# Shaping a minibinder for a Leptospira late embryogenesis abundant protein

The surface this binder covers is made of β-strands and the loops beside them, and it offers a mixture of hydrophobic side chains, charged groups and exposed backbone. It belongs to a late embryogenesis abundant protein from Leptospira, or possibly to one domain of that protein. The binder is a largely helical minibinder of 83 residues.

Target sequence: MLTFDLVVSGVTQKSIEANSNVFTDAFTISNNFGRNLKVKAIQIKYKKELKTAQIKISQNGDSTPFIKETPLAQLGSSHEAEIGFKLFPVNLVFTHQSNFSIELKPAGVIIDKDDVSVSLFCDHIRAAAPAKK

Starting binder sequence: SHHPRWVLPDSFFEDHARVERGEMTLDEFMDANSDVVEQIRANLAKVGMEEDARRTREEAREPKTFGEFHDFLIASMTKISQQ

A model of the two together, with the target as the first chain:
């Protein structure tokens, strides 16, 4: 059973040339909700031609991304051929005014706007009742 | 007003796997998971009413494929996070 309060998502905002051999900043997902969120699962969807393109995901510019240089097909599902509700379980705090950075490296295929999406399945982090006294 | 907390029971994921294997149609899936489908419809109707009365009530298009159902589901879940 999966329970959650909301989804926060983003998609590629620009084109990345097919012959690029480096990770390029593709988009960010920002928490502008005025409260901390707990990310319970990540969904990655991609245009089917991009299954071998690689993704990196990091929080707030951390030098060590929590997803390192991973082909899209290992984590997600394609828009077209795979009618799957595939979720990658995580346990991450998404603090207010912070972001997730998504970087992509093509594998011989151009990455266009909207070709890759990342969705974060979140709970609200309720403030614990203040200690009495 | 507020959206109810989302609940996807284990049977939802089991039925989804049956659709992927060709053992269940989308219509059968939606009937078996009608509580989730009704929550999607309610959320989209509510968001449509809150966003802009001038744009009027554009009914959410019912999905005909599972890919469209997935988009329908995600749209329902993410519209409240749209800025």
């Amino acid at each position: 059973m999966l329970t959650f309060d909301l989804v926060v998502s983003g998609v590629t905002q620009k084109s990345i040339e097919a012959n690029s051999n480096v990770f390029t900043d593709a988009f960010t997902i920002s928490n502008n909700f005025g409260r901390n969120l707990k990310v319970k699962a990540i969904q990655i969807k991609y245009k089917k031609e991009l299954k071998t393109a690689q993704i990196k995901i990091s929080q707030n510019g951390d030098s060590t991304p929590f997803i390192k240089e991973t082909p899209l097909a290992q984590l997600g599902s394609s828009h077209e051929a795979e009618i799957g509700f595939k979720l990658f379980p995580v346990n991450l705090v998404f603090t207010h005014q912070s972001n997730f950075s998504i970087e992509l490296k093509p594998a011989g295929v151009i990455i266009d706007k909207d070709d890759v999406s990342v969705s974060l399945f979140c709970d609200h982090i309720r403030a614990a009742a203040p200690a009495k006294k | 007003s507020h959206h109810p907390r989302w609940v996807l029971p284990d049977s939802f994921f089991e039925d989804h796997a049956r659709v992927e294997r060709g053992e269940m149609t989308l219509d059968e899936f939606m009937d078996a998971n009608s509580d989730v489908v009704e929550q999607i419809r309610a959320n989209l109707a509510k968001v449509g009413m809150e966003e802009d009365a001038r744009r009027t009530r554009e009914e959410a298009r019912e999905p005909k494929t599972f890919g469209e159902f997935h988009d329908f589901l995600i749209a329902s879940m993410t519209k409240i996070s749209q800025q």

All structures here, and all verdicts on whether binding improves, weakens or holds steady, come from computation rather than measurement. Each variant is compared with the parent sequence, meaning the best design up to that point. Mutations are always in the binder. At the outset, the modelling cannot place the binder on the target with any certainty.

## The binder's short strand and the helices nearby

The mutation Arg5Lys leaves predicted affinity essentially unchanged. It exchanges one long, positive side chain for another in a loop near the binder's N-terminus. Neither version settles into a reliable position on the target, so there are no contacts to compare, and the tie says little about what this site needs. The parent keeps arginine.

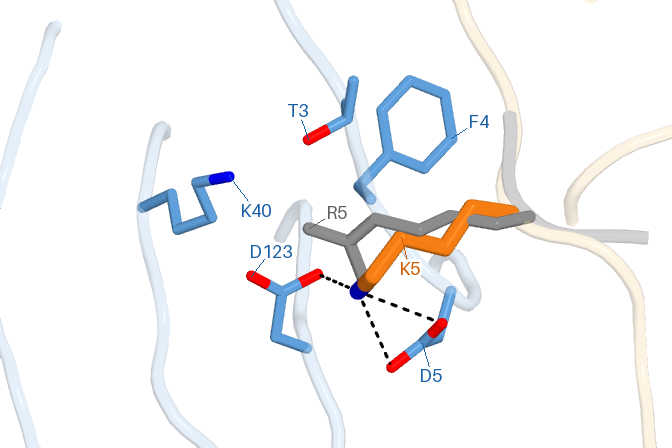
Arg5Lys is shown near target Thr3, Phe4, Asp5, Lys40 and Asp123, with the old side chain in gray, the new one in orange and the target's residues in blue. Each close-up shows one of several predicted models, with close polar atoms joined by dashes; the text goes by what most predictions agree on, which may be fewer bonds.

With Trp6Phe, predicted affinity increases greatly. The binder now has a well-defined position. Its Phe6, on a short strand, forms a backbone-to-backbone hydrogen bond with target Phe4 and rests against target Phe4, Asp5 and Leu6. This is how a strand pairs with the edge of a sheet: the backbones fix the alignment, and the side chains must fit the space that results. Tryptophan's larger double ring may be too bulky for that space, though the starting model is too uncertain to show a clash. This variant becomes the parent sequence.

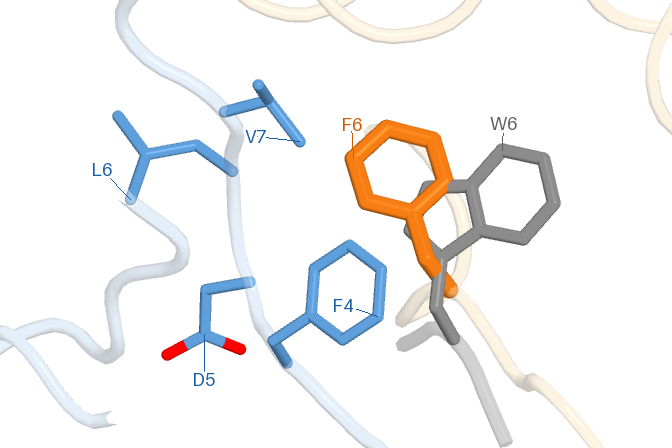
Trp6Phe appears beside target Phe4, Asp5, Leu6 and Val7.

Phe13Tyr is predicted to destabilize the complex severely. In the parent, Phe13 on the binder's first helix lies against target Leu2, Phe85 and Leu87, an entirely hydrophobic group. With tyrosine, the binder can no longer be placed reliably. The added hydroxyl needs both room and a hydrogen-bonding partner, and this patch probably supplies neither. Phenylalanine stays.

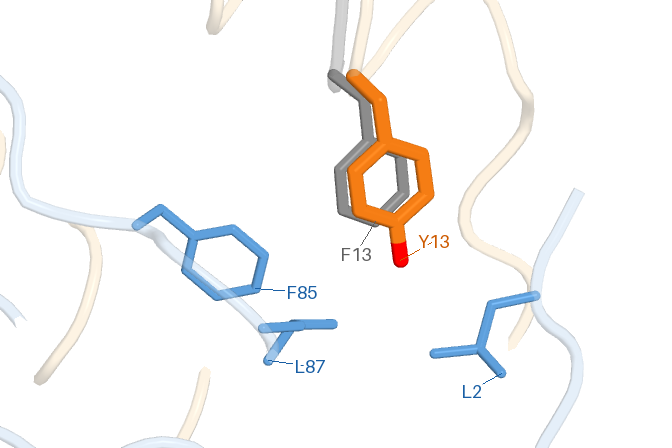
Phe13Tyr is seen with target Leu2, Phe85 and Leu87.

Predicted affinity decreases with Asp71Asn. Asp71, on the binder's fourth helix, forms a salt bridge with target Lys45, whereas asparagine makes no lasting contact with the target. The two side chains are almost the same shape, so the missing negative charge is the likely cause. Farther away, binder Arg5 also loses its hydrogen bond to the backbone of target Thr3. The mutation is dropped.

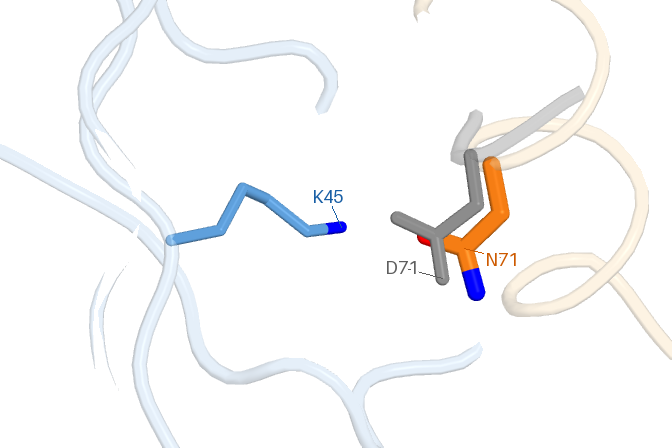
Asp71Asn is drawn next to target Lys45.

The next variant, Phe6Val, brings a steep fall in predicted affinity. The parent's strand pairing and its contacts with target Phe4, Asp5 and Leu6 give way to an uncertain model. Valine is hydrophobic and generally at home in β-strands, but it is much shorter than phenylalanine and presumably cannot cover the same surface. The parent is unchanged.

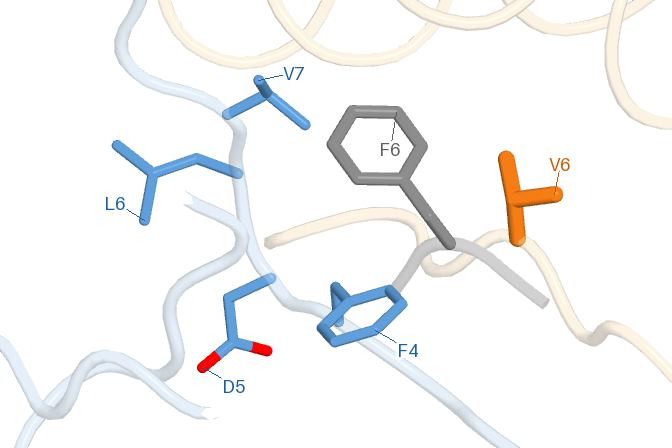
Phe6Val is shown against target Phe4, Asp5, Leu6 and Val7.

Arg5Ala, too, is predicted to destabilize the complex greatly. In the current parent, the arginine's role is visible. It lies along target Thr3, Phe4 and Asp5, hydrogen bonds to Thr3 and its backbone, and forms salt bridges with target Asp5 and Asp123, despite the positive target Lys40 nearby. Alanine has neither the reach nor the polar groups for this, which may be why the binder loses its defined position. Arginine is retained.

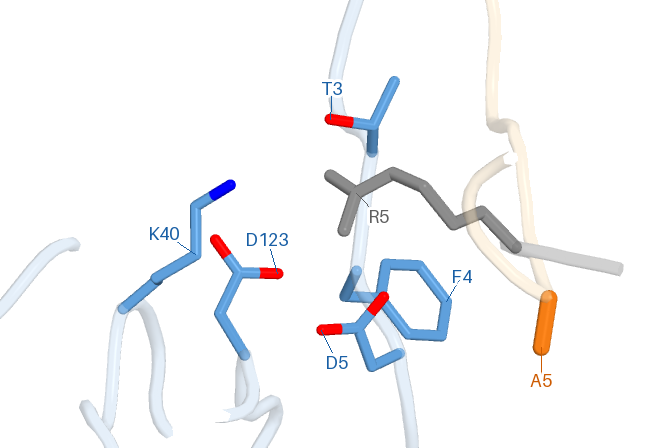
Arg5Ala appears with target Thr3, Phe4, Asp5, Lys40 and Asp123.

For Phe6Ile, predicted affinity decreases sharply. Where phenylalanine sits against the target's first strand, isoleucine yields no dependable binding arrangement. It is larger than valine, but it also branches close to the backbone and has no flat face. Hydrophobicity alone does not seem to satisfy this site, and Phe6 remains.

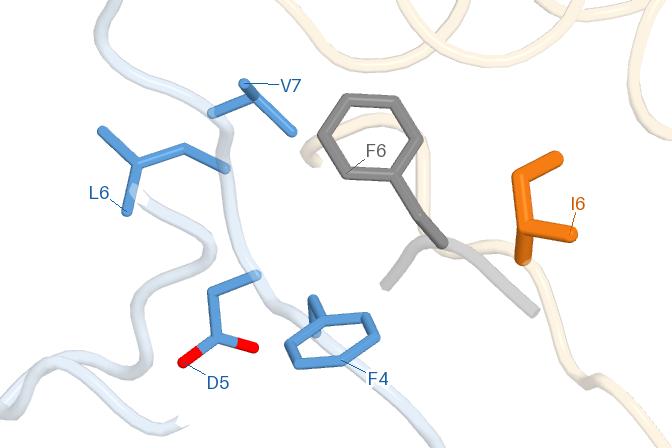
Phe6Ile is pictured beside target Phe4, Asp5, Leu6 and Val7.

Combining Arg5Ser with Glu20Asp is predicted to destabilize the complex by a wide margin. Serine only grazes target Phe4 and Asp5, and the arginine's salt bridges and hydrogen bonds are gone. On the binder's first helix, Asp20 keeps the glutamate's contact with target Ile83 and adds a hydrogen bond to the backbone of target Gly84. The alanine result makes the loss of arginine a plausible cause, but this variant cannot separate the effects of its mutations. Neither is kept.

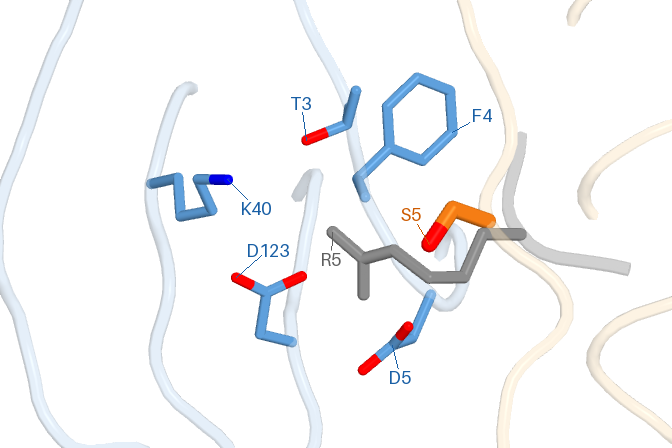
Arg5Ser is shown with target Thr3, Phe4, Asp5, Lys40 and Asp123.

## The surface around target Phe85

His70Met is predicted to stabilize the complex. On the binder's fourth helix, both the old and the new side chain touch target Phe85. Methionine is flexible and nonpolar, so it probably fits against that ring more comfortably than the polar histidine does. The surroundings shift as well: binder Phe66 reaches target Phe85, binder Gly67 gains a backbone-to-backbone hydrogen bond with target Ala81, and binder Leu73 loses its contact with Phe85. Part of the benefit may come from this reseating of the helix. Met70 joins the parent sequence.

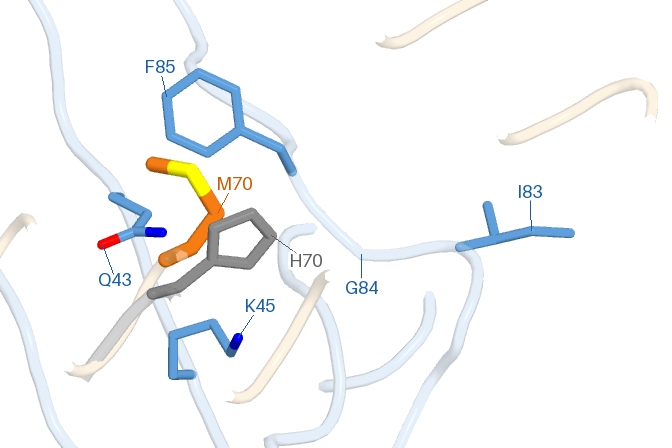
His70Met is seen among target Gln43, Lys45, Ile83, Gly84 and Phe85.

When Phe12Tyr and Leu26Met are made together, predicted affinity decreases drastically. In the parent, Phe12 on the first helix leans on target Phe85, while Leu26 on the second helix has no consistent contact with the target. The variant cannot be positioned reliably. A hydroxyl at a hydrophobic contact could be responsible, as suspected for binder position 13, but an effect of Met26 on the binder's own fold cannot be excluded. Both mutations are discarded.

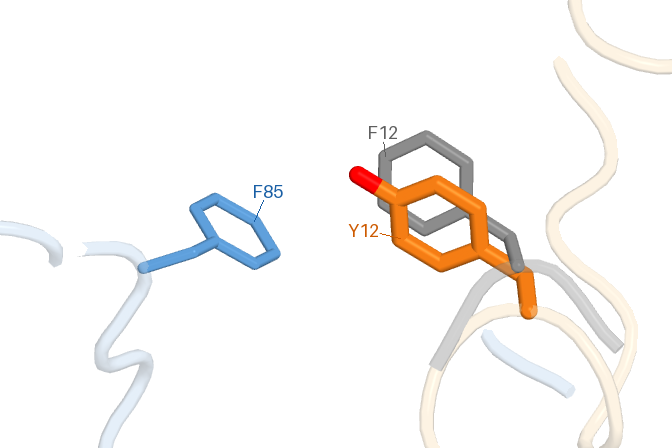
Phe12Tyr is shown near target Phe85, with the variant laid onto the earlier design's pose.

Leu8Phe makes little difference to predicted affinity. This residue on the binder's strand keeps its backbone-to-backbone hydrogen bond with target Leu2. Leucine lies against both target Leu2 and Phe4, whereas phenylalanine lies against Phe4 alone, and binder Phe13 loses touch with target Leu87. The site appears to tolerate a larger hydrophobic side chain without profiting from it, so the parent keeps leucine.

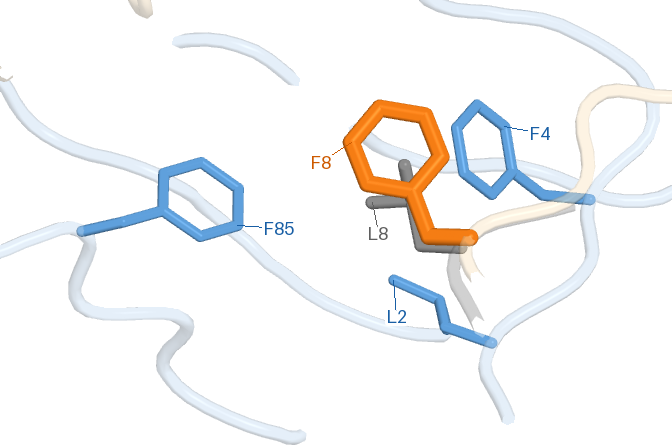
Leu8Phe is drawn with target Leu2, Phe4 and Phe85.

His16Glu is predicted neither to stabilize nor to destabilize the complex appreciably. His16, on the first helix, rests against target Phe85 and hydrogen bonds to its backbone. Glutamate merely brushes target Ile83, Gly84 and Phe85, while binder Leu8 gains a contact with Phe85. The losses and gains may cancel, or the histidine may contribute little to begin with. The parent sequence stays as it is.

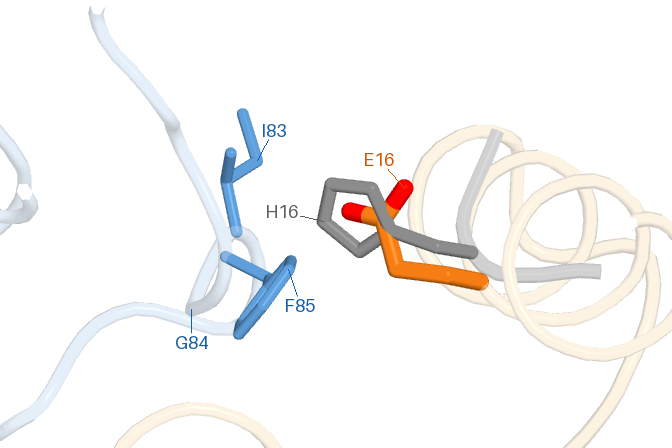
His16Glu appears alongside target Ile83, Gly84 and Phe85.

## The strand edge and the fourth helix

Pairing Phe6Gln with Met70Val produces a large decrease in predicted affinity. Gln6 keeps the backbone hydrogen bond and the contact with target Phe4, but no longer covers target Asp5 and Leu6. Val70 still touches target Phe85 and also meets target Lys45, while binder Asp71 loses a hydrogen bond to target His79. The reduced coverage at binder position 6 fits the earlier results there, although valine, a poor helix former, may share the blame. Neither mutation goes forward.

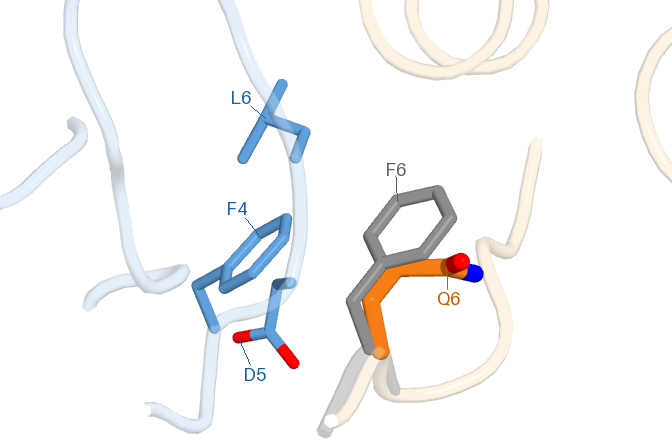
Phe6Gln is shown beside target Phe4, Asp5 and Leu6.

Predicted affinity increases when His16Glu is combined with Phe66Leu. At the start of the fourth helix, Phe66 touches target Phe85. Leu66 instead lies along target Glu82, Ile83 and Gly84, and forms a backbone hydrogen bond with Glu82. Glu16 now rests against target Gly84 and, like the histidine it replaces, hydrogen bonds to the backbone of Phe85. Elsewhere, binder Glu20 and Thr65 gain hydrogen bonds to the backbone of target Gly84 and His79, respectively, and binder Leu8 reaches Phe85.

Because His16Glu alone changes little in the same parent, Phe66Leu seems to make the difference, either by itself or in cooperation with the glutamate. Perhaps the smaller side chain lets the binder settle closer to this target loop. Both mutations enter the parent sequence.

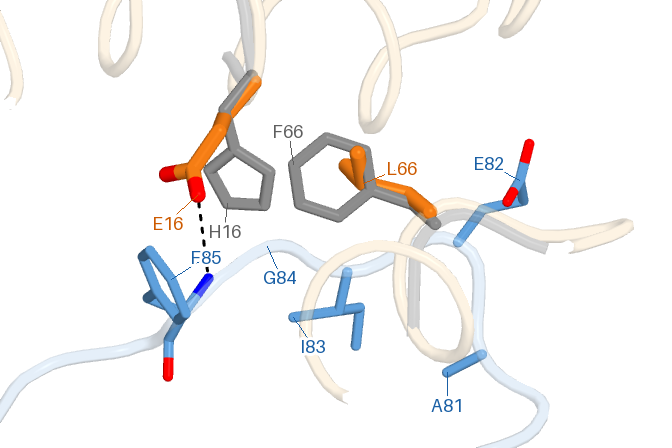
Phe66Leu and His16Glu are seen with target Ala81, Glu82, Ile83, Gly84 and Phe85.

Made in this new parent, Phe6Ile is again predicted to destabilize the complex strongly. This time the model is clear enough to inspect. Isoleucine keeps the backbone pairing and contact with target Phe4, but misses target Asp5 and Leu6, just as glutamine does. The neighbouring binder Arg5 loses its hydrogen bond to the backbone of target Thr3 and no longer lies snugly against target Asp5. Binder Thr65 loses its bond to target His79, and a new contact between binder His3 and target His124 evidently does not compensate. The phenylalanine ring seems to help seat its neighbours as well as itself, and it stays.

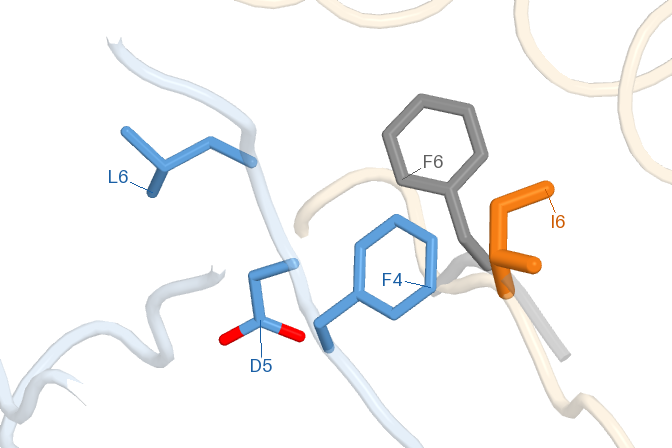
Phe6Ile is pictured with target Phe4, Asp5 and Leu6.

Leu73Gln lowers predicted affinity dramatically. In the current parent, Leu73 on the fourth helix is back in contact with target Phe85. With glutamine, the binder has no trustworthy position. A polar amide is probably costly to bury beside that ring, and it might also disturb the binder's own hydrophobic core. Leucine is kept.

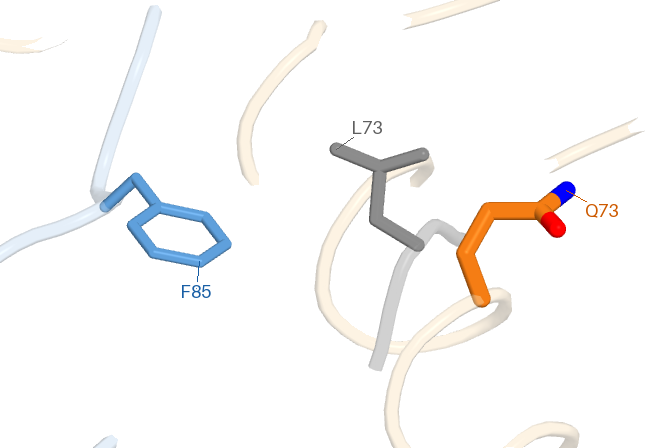
Leu73Gln is drawn next to target Phe85.

Arg5Asp is predicted to destabilize the complex, though less severely than Arg5Ala or Arg5Ser did in an earlier parent. The binder's aspartate touches target Asp5 and forms a backbone-to-backbone hydrogen bond with target Phe4. It gives up the arginine's hydrogen bonds to target Thr3 and its salt bridges with target Asp5 and Asp123, which probably accounts for the decline. The new backbone bond may soften the loss, as may the removal of a positive charge near target Lys40 and Arg126. Since the parents differ, the comparison does not show that aspartate suits the site better than alanine or serine. Arginine remains.

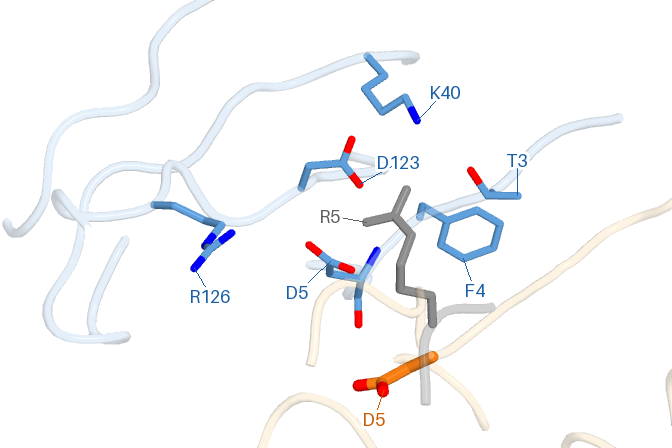
Arg5Asp is shown among target Thr3, Phe4, Asp5, Lys40, Asp123 and Arg126.

## The whole interface

The best design overall carries Trp6Phe, His16Glu, Phe66Leu and His70Met. Its predicted affinity is far higher than that of the starting design, and its interface is modelled with confidence.

Final binder sequence: SHHPRFVLPDSFFEDEARVERGEMTLDEFMDANSDVVEQIRANLAKVGMEEDARRTREEAREPKTLGEFMDFLIASMTKISQQ

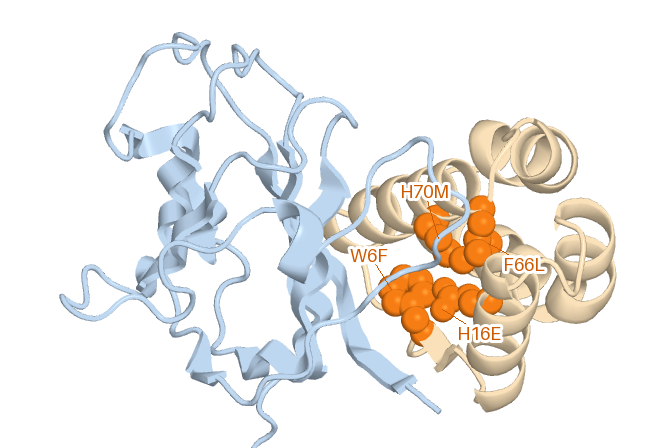
The final complex is shown with the target in pale blue, the binder in pale orange and the side chains that differ from the start as orange spheres.

## What this target wants from a binder

The predictions favor a short binder strand that pairs, through positions 6 and 8, with the backbone of target Phe4 and Leu2. Binder position 6 does best with phenylalanine, whereas tryptophan, valine and isoleucine all fare much worse. Position 8 accepts leucine or phenylalanine. Position 5 favors arginine, which reaches target Thr3, Asp5 and Asp123, over short side chains. Lysine there was only tried before the binder had a defined position.

Around target Phe85, the models favor nonpolar side chains: phenylalanine at binder positions 12 and 13, methionine at 70 and leucine at 73. Adding polar groups here is best avoided, most clearly at 13 and 73. Along the target loop from His79 to Phe85, they favor leucine at binder position 66 together with glutamate at 16, and hydrogen bonds to the loop's backbone. Binder position 71 should keep its negative charge opposite target Lys45. Throughout, even a swap as small as an added hydroxyl or a neutralized charge can be predicted to weaken binding.